# Edits to a minibinder against a fish DUF4806 protein

The target was a DUF4806 domain-containing protein from teleost fish, possibly a single domain of it.

Target sequence: MEVRRLGRSEPAFSPTHIKRLKSMEDFQREELLLNDRKAFDNLVLQLARIGGKDVKDCVHKVLDRLFSNFLMTQFNMKGKGKKDKMALETTCTYRAIQAAVMKWSKDATEEMIKKHASEHLKHAPTRKGGGGPTQ

The starting design was an 88-residue minibinder: SPPPFPDDYSDEEIRRAVERFAEMIEYQLRRGNEEFLEKILRFLVRNYPPRLIEQIEELMERRNREEGGSDELIERFRRVLEKVRRRR

This is the structural model for those sequences.
């Protein structure tokens, strides 16, 4: 019985598949699983395959692959001063994003990645499904 | 099930995990999603030692005091946690 419930909540991330997360509950379910080292390392390898034209483009594409625009609106990087948002910076998921971008590019620094991620999150409401006007 | 902490987790790794779990719990408390909060807490109680949950509570209490918040958020956390523990 318990095994079947766990199987119904199958991980969104596997060696061959990344399922885009659309709700905070789905995100938090996956976040709990990423405390496992093998799950974390698998996610890093999957994300590192995404790439981009440059570091900024790579960060944007990785975030777009993992999160719906709606879900991105529920985060900021630090969490401070926003009672209705969750901090992304401290999550295993973000650390996997960071590790993946740095694996893909020798020029990527933690500060560059944080800047580009922060900007992409900030603009989520203006993209399709983010609840804002056109973009 | 994912394993609990590796035996060789440093104090810093434990602290970071406590911070991650506290962020998740605080988010759901603020939104009043007690049903999902129960699922988070049941997972933590099943997979982690009680000391971890105590550290999470201590961190949330400290943050709440620093923000000037009332005790309601922490009292709600304790109520849901007690509910989870009784159904063991």
């Amino acid at each position: 019985m318990e095994v079947r419930r766990l199987g119904r909540s199958e991980p969104a991330f596997s060696p061959t598949h990344i399922k885009r997360l659309k709700s905070m509950e789905d995100f938090q379910r996956e976040e709990l699983l990423l405390n496992d080292r093998k799950a974390f390392d698998n996610l890093v390898l999957q994300l590192a395959r995404i790439g981009g034209k440059d570091v900024k483009d790579c960060v944007h594409k990785v975030l777009d692959r993992l999160f719906s625009n709606f879900l991105m609106t529920q985060f900021n990087m630090k969490g401070k001063g926003k009672k209705d948002k969750m901090a992304l910076e401290t999550t295993c998921t973000y650390r996997a994003i960071q590790a993946a971008v740095m694996k893909w590019s020798k020029d990527a620094t933690e500060e560059m990645i944080k800047k580009h991620a922060s900007e992409h999150l900030k603009h989520a409401p203006t993209r399709k499904g983010g609840g804002g006007p056109t973009q | 099930s994912p394993p609990p902490f590796p035996d060789d987790y440093s104090d810093e790794e434990i602290r970071r995990a406590v911070e991650r779990f506290a962020e998740m719990i605080e988010y759901q408390l603020r939104r009043g999603n007690e049903e999902f909060l129960e699922k988070i807490l049941r997972f933590l109680v099943r997979n982690y030692p009680p000391r971890l949950i105590e550290q999470i509570e201590e961190l949330m209490e400290r943050r709440n005091r620093e923000e000037g918040g009332s005790d309601e958020l922490i009292e709600r956390f304790r109520r849901v946690l007690e509910k989870v523990r009784r159904r063991r």

The site centred on a helical stretch of the target from Met24 to Asn35, with Gln74, Lys83 and Thr90 to Arg95 nearby. The binder faced it with its first two helices. All structures and outcomes were computed, and none was confirmed by experiment.

## Step 1: P3T, F21V, Y27H

P3T, F21V and Y27H together scored far below the starting design, with no reliable pose. In helix 1, binder Phe21 had packed on target Leu32, while binder Tyr27 had touched target Met24 and hydrogen-bonded to Gln74. Smaller replacements may have left these contacts unfilled. Binder Pro3, in a loop, had no steady contact.

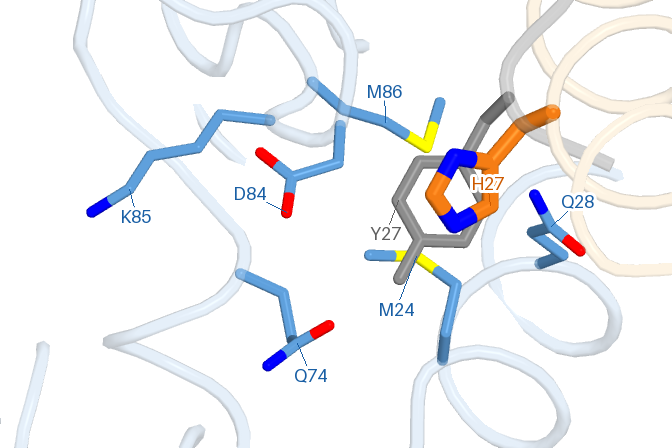
Y27H is shown with the old side chain gray, the new one orange, and target residues including Met24 and Gln74 blue. These views use one predicted model apiece and draw its polar contacts as dashes; a bond that most other predictions lack is treated as absent in the text.

## Step 2: F21A, F36R, F43L

The combination F21A, F36R and F43L is expected to hurt. Binder Ala21 no longer reached target Leu32. In helix 2, binder Arg36 only grazed target Glu25, whereas phenylalanine had covered Glu25 and Gln28. Binder Leu43 kept target Leu32 and added Arg29. The pose shifted and new salt bridges formed elsewhere, apparently too little to offset the lost packing.

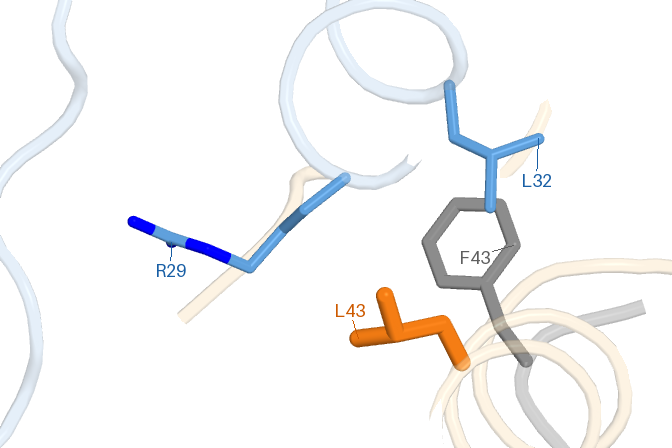
F43L is shown with target Arg29 and Leu32.

## Step 3: Q28K, N33R, Y48K

With Q28K, N33R and Y48K, the design scored far below the current lead and had no dependable pose. Binder Gln28 had hydrogen-bonded to target Gln28, and the binder's loop residue Asn33 to target Glu25. Binder Tyr48 had only brushed target Asn35. The edits added three positive charges, but the cause could not be isolated.

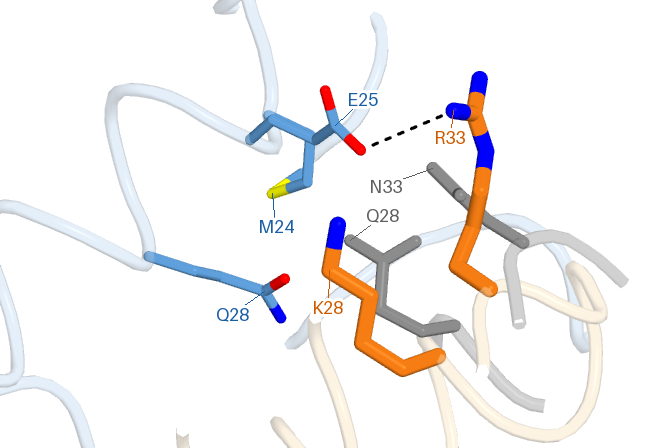
Q28K and N33R are shown with target Met24, Glu25 and Gln28.

## Step 4: R16K, F36N, Y48F

R16K, F36N and Y48F are expected to hurt badly. Binder Lys16 lost arginine's like-charge approach to target Arg95, and binder Phe48 packed on target Asn35. Binder Asn36 still touched target Glu25 but exchanged packing on Gln28 for a hydrogen bond. A small polar group may have been a poor substitute for the broad nonpolar ring.

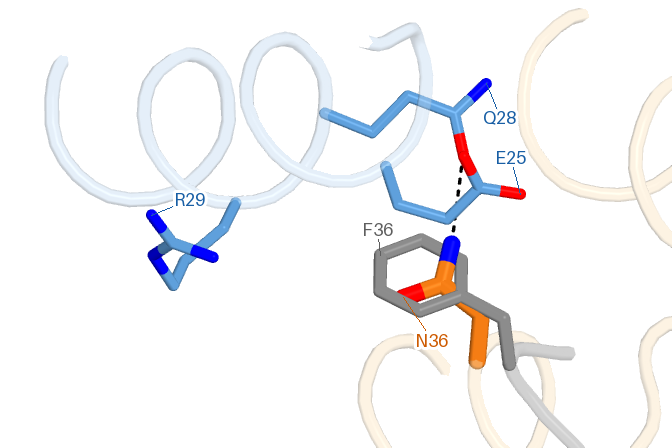
F36N is shown with target Glu25, Gln28 and Arg29.

## Step 5: R20Q, L44R, Y48F

The variant carrying R20Q, L44R and Y48F scored far below the current lead, and its placement was uncertain. Binder Arg20 had hydrogen-bonded to target Asn35 and lain against Thr90, Thr91 and Cys92. Binder Leu44 and Tyr48 had skimmed target Leu32 and Asn35, respectively. A charge at position 44, beside a hydrophobic contact, was one possible cause.

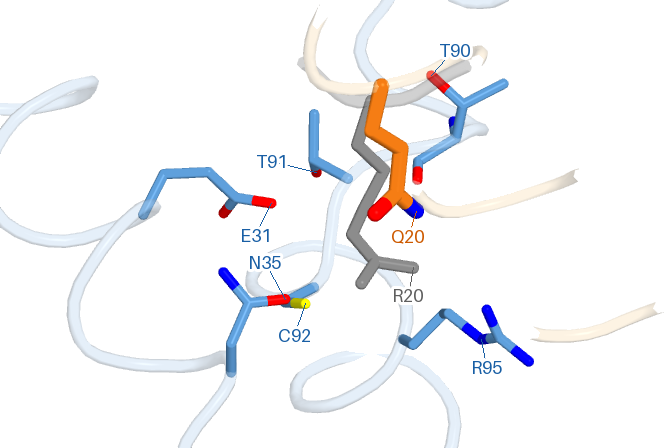
R20Q, laid onto the earlier design's pose, is shown with target Glu31, Asn35, Thr90 to Cys92 and Arg95.

## Step 6: M24L, Y27F, F36E

Combining M24L, Y27F and F36E is expected to hurt considerably. Binder Leu24 kept methionine's contacts with target Gln28, Glu31 and Leu32, adding Met86 and a backbone hydrogen bond. Binder Phe27, lacking a hydroxyl, lost the bond to target Gln74. Binder Glu36 gave up packing on target Gln28 and put an acid against Glu25, a plausible source of repulsion.

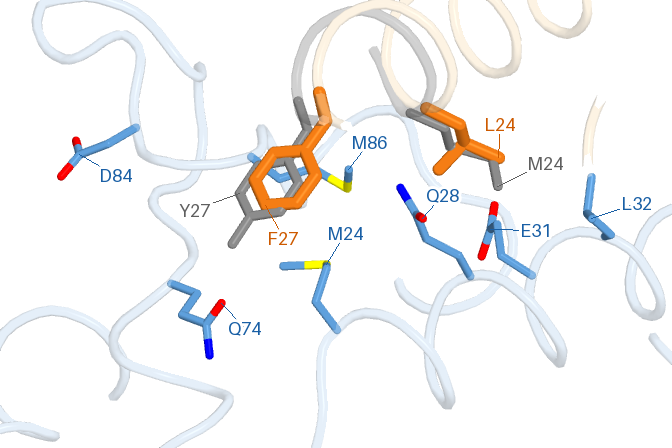
M24L and Y27F are shown with target residues including Gln28, Leu32, Gln74 and Met86.

## Step 7: D11P, E23G, R30H

D11P, E23G and R30H, all in helix 1, scored above the current lead and were carried forward. Binder position 11 made no steady contact before or after. Binder Gly23 grazed target Met86 but no longer Ala87 or Thr90, and binder His30 lost arginine's hydrogen bond to the backbone of target Lys83.

These losses did not explain the gain. The pose shifted, however, so that binder Arg20 packed on target Glu31 and binder Arg31 hydrogen-bonded to target Gln74. Trimming side chains at the edge may have let the helix settle better.

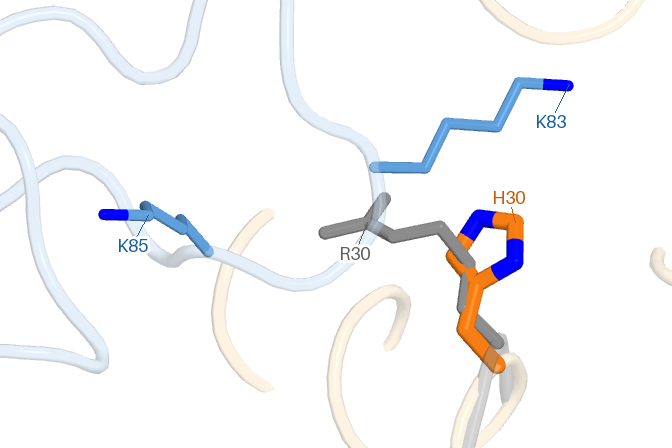
R30H is shown with target Lys83 and Lys85.

## Step 8: R20S, M24I, Q28T

Together, R20S, M24I and Q28T scored far below the new lead. Binder Ser20 hydrogen-bonded to target Glu31 but lost arginine's salt bridge there and its contacts with Asn35 and Cys92. Binder Ile24 lost target Met86, and binder Thr28 kept only a hydrogen bond to target Gln28. The pose moved, and the shorter side chains probably covered the site less well.

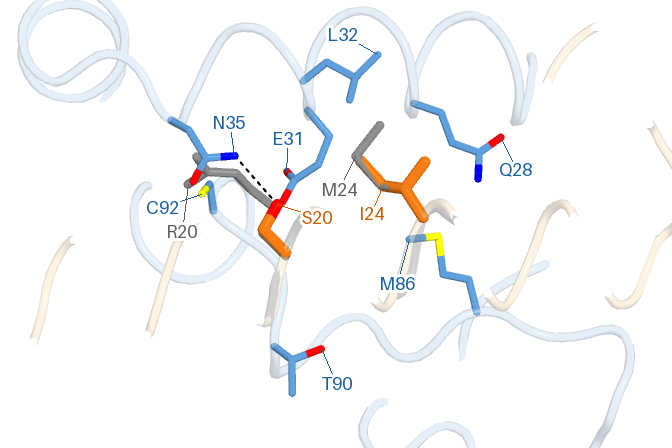
R20S and M24I are shown, the old binder laid onto the new pose, with target residues including Glu31, Asn35, Met86 and Cys92.

## Step 9: Y27W, Q28S, F36M

Y27W, Q28S and F36M scored about level with the current lead and were not kept. In a shifted pose, binder Trp27 replaced tyrosine's hydrogen bond with packing across target Met24, Gln74, Lys85 and Met86. Binder Ser28 retained a bond to target Gln28 but lost Glu25. Binder Met36 covered target Glu25 and Gln28, though not Arg29. Gains and losses may have cancelled.

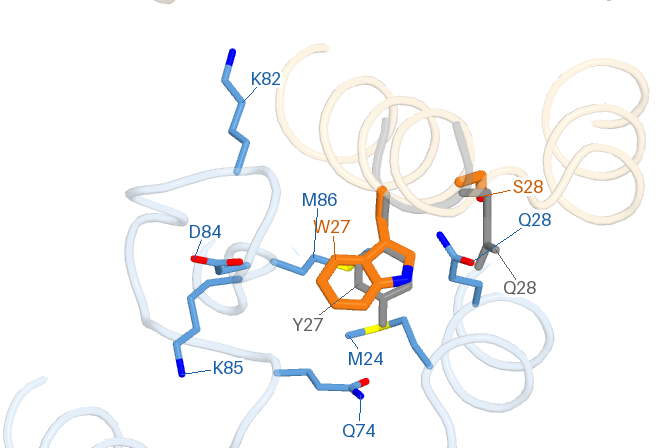
Y27W and Q28S are shown with target residues including Met24, Gln28, Gln74 and Met86.

## Step 10: F21Q, R31K, F36S

A large drop below the current lead followed F21Q, R31K and F36S. Binder Gln21 had only marginal contact with target Leu32 and Asn35, and binder Ser36 with target Glu25. Binder Lys31 touched target Asp84 instead of bonding to Gln74, and the pose shifted. Replacing two aromatic rings with polar groups probably stripped away important packing.

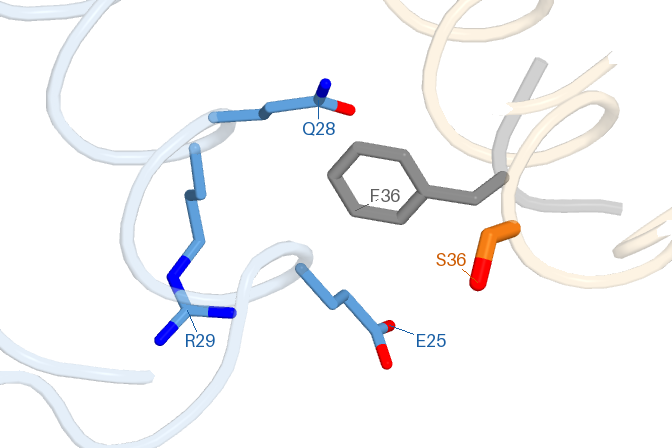
F36S is shown with target Glu25, Gln28 and Arg29.

## Step 11: R31N, N33R, Y48H

R31N, N33R and Y48H are expected neither to help nor to hurt, and the lead was unchanged. Binder Asn31 bonded to the backbone of target Lys83 instead of Gln74. Binder Arg33 turned the hydrogen bond with target Glu25 into a salt bridge, while binder His48 lost tyrosine's bond to target Asn35. These polar contacts seemed exchangeable, and N33R alone was unlikely to explain step 3.

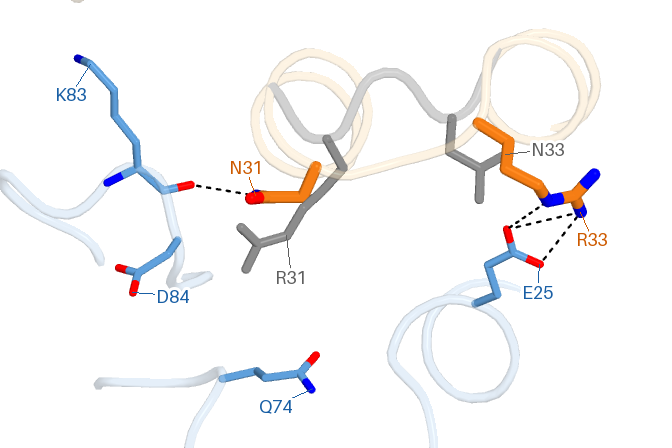
R31N and N33R are shown with target Glu25, Gln74, Lys83 and Asp84.

## Step 12: A17L, R20Q, R42E

The set A17L, R20Q and R42E is expected to help, and it became the current lead. Binder Gln20 gave up the salt bridge and the contact with target Cys92, but hydrogen-bonded to the backbone and side chain of target Glu31 and to Asn35. An amide can both donate and accept hydrogen bonds, which may have suited this polar patch.

Binder Leu17 newly brushed target Asn35, position 42 remained without steady contact, and binder Arg16 gained a bond to target Asn35 and packing on Arg95. R20Q had also appeared in step 5, so its effect probably depended on the accompanying edits.

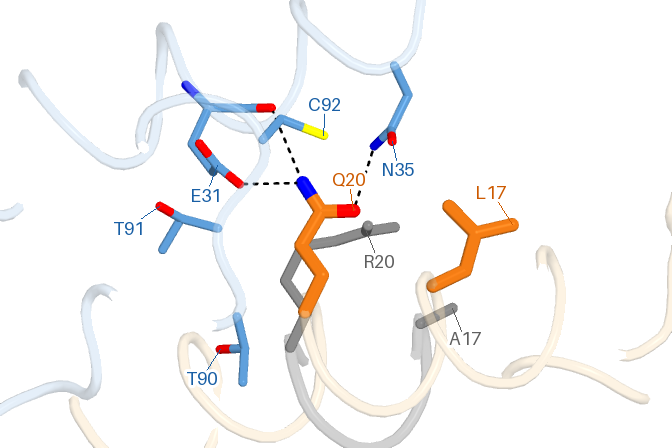
R20Q and A17L are shown with target Glu31, Asn35 and Thr90 to Cys92.

## Step 13: Q28L, N33T, I40R

Q28L, N33T and I40R put the design far below the current lead. Binder Leu28 still packed on target Gln28 but could not hydrogen-bond to it or to Glu25, and binder Thr33 also lost target Glu25. Binder Arg40 bonded to target Gln28, which isoleucine had only grazed, and lay on Leu32. The pose shifted, and leaving Glu25 without these partners may have been costly.

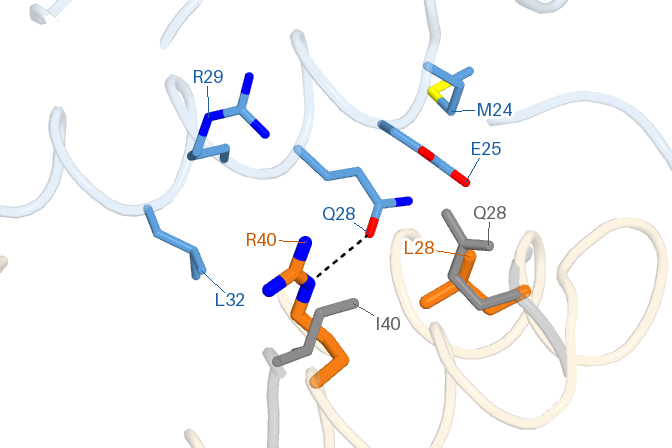
Q28L and I40R are shown with target Met24, Glu25, Gln28, Arg29 and Leu32.

## Step 14: E19Y, F21W, F36D

E19Y, F21W and F36D scored far below the current lead and gave no credible pose. Binder Glu19 had rested on target Thr90. Tryptophan at binder position 21 may have been too bulky against target Leu32, and aspartate at position 36 would have replaced broad packing with an acid near target Glu25.

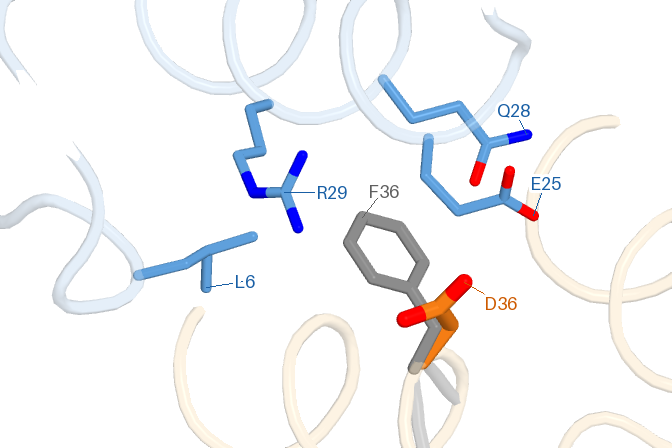
F36D, laid onto the earlier design's pose, is shown with target Leu6, Glu25, Gln28 and Arg29.

## Step 15: E19Q, Q20G, F36W

Making E19Q, Q20G and F36W is expected to hurt. Binder Gln19 stayed on target Thr90, and binder Trp36 kept phenylalanine's packing while adding a bond to target Gln28. Binder Gly20 lost the hydrogen bonds to target Glu31 and Asn35, and binder Arg16 also let go of Asn35. That lost network seemed the likeliest explanation.

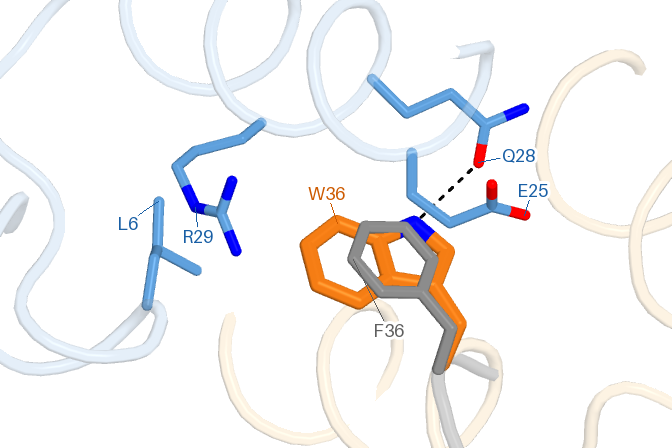
F36W is shown with target Leu6, Glu25, Gln28 and Arg29.

## Step 16: F5K, F36M, V80I

With F5K, F36M and V80I, the design scored about even with the current lead, which was retained. Binder positions 5, in a loop, and 80, in helix 4, had no steady contact either way. Binder Met36 matched phenylalanine's packing on target Glu25, Gln28 and Arg29, although some hydrogen bonds from binder Arg16 and Gln20 disappeared. As in step 9, methionine appeared an adequate substitute.

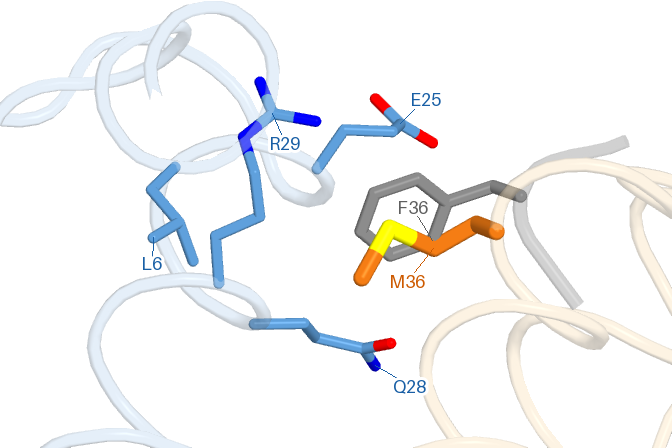
F36M is shown with target Leu6, Glu25, Gln28 and Arg29.

## The final design

The best design came from step 12 and carried D11P, A17L, R20Q, E23G, R30H and R42E. It scored far above the start, with a confidently predicted interface.

Final sequence: SPPPFPDDYSPEEIRRLVEQFAGMIEYQLHRGNEEFLEKILEFLVRNYPPRLIEQIEELMERRNREEGGSDELIERFRRVLEKVRRRR

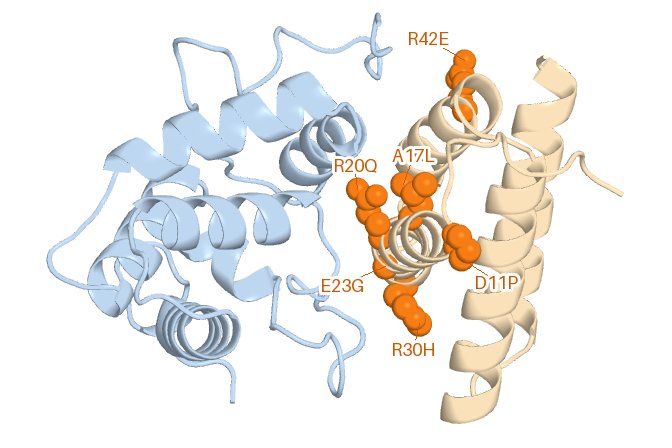
The final complex is shown with the target pale blue, the binder pale orange and the side chains that differ from the start as orange spheres.

## What the target wants from a binder

Because edits came in groups, preferences at single positions remained inferences. The predictions favored nonpolar cover of the target's Met24 to Asn35 stretch: binder Phe21 and Phe43 on target Leu32, binder Met24 across target Gln28, Glu31, Leu32 and Met86, and phenylalanine or methionine at binder position 36 over target Glu25, Gln28 and Arg29.

Around this core, they favored binder Gln20 bonding to target Glu31 and Asn35, binder Gln28 and a polar residue such as Asn33 or Arg33 reaching target Glu25, and tyrosine or possibly tryptophan at binder position 27 near target Gln74 and Met86.

The changes to avoid, each seen only in lower-scoring designs, were any tested replacement of binder Phe21 or Met24, small polar or charged residues at position 36, serine or glycine at position 20, and lysine, threonine or leucine at position 28.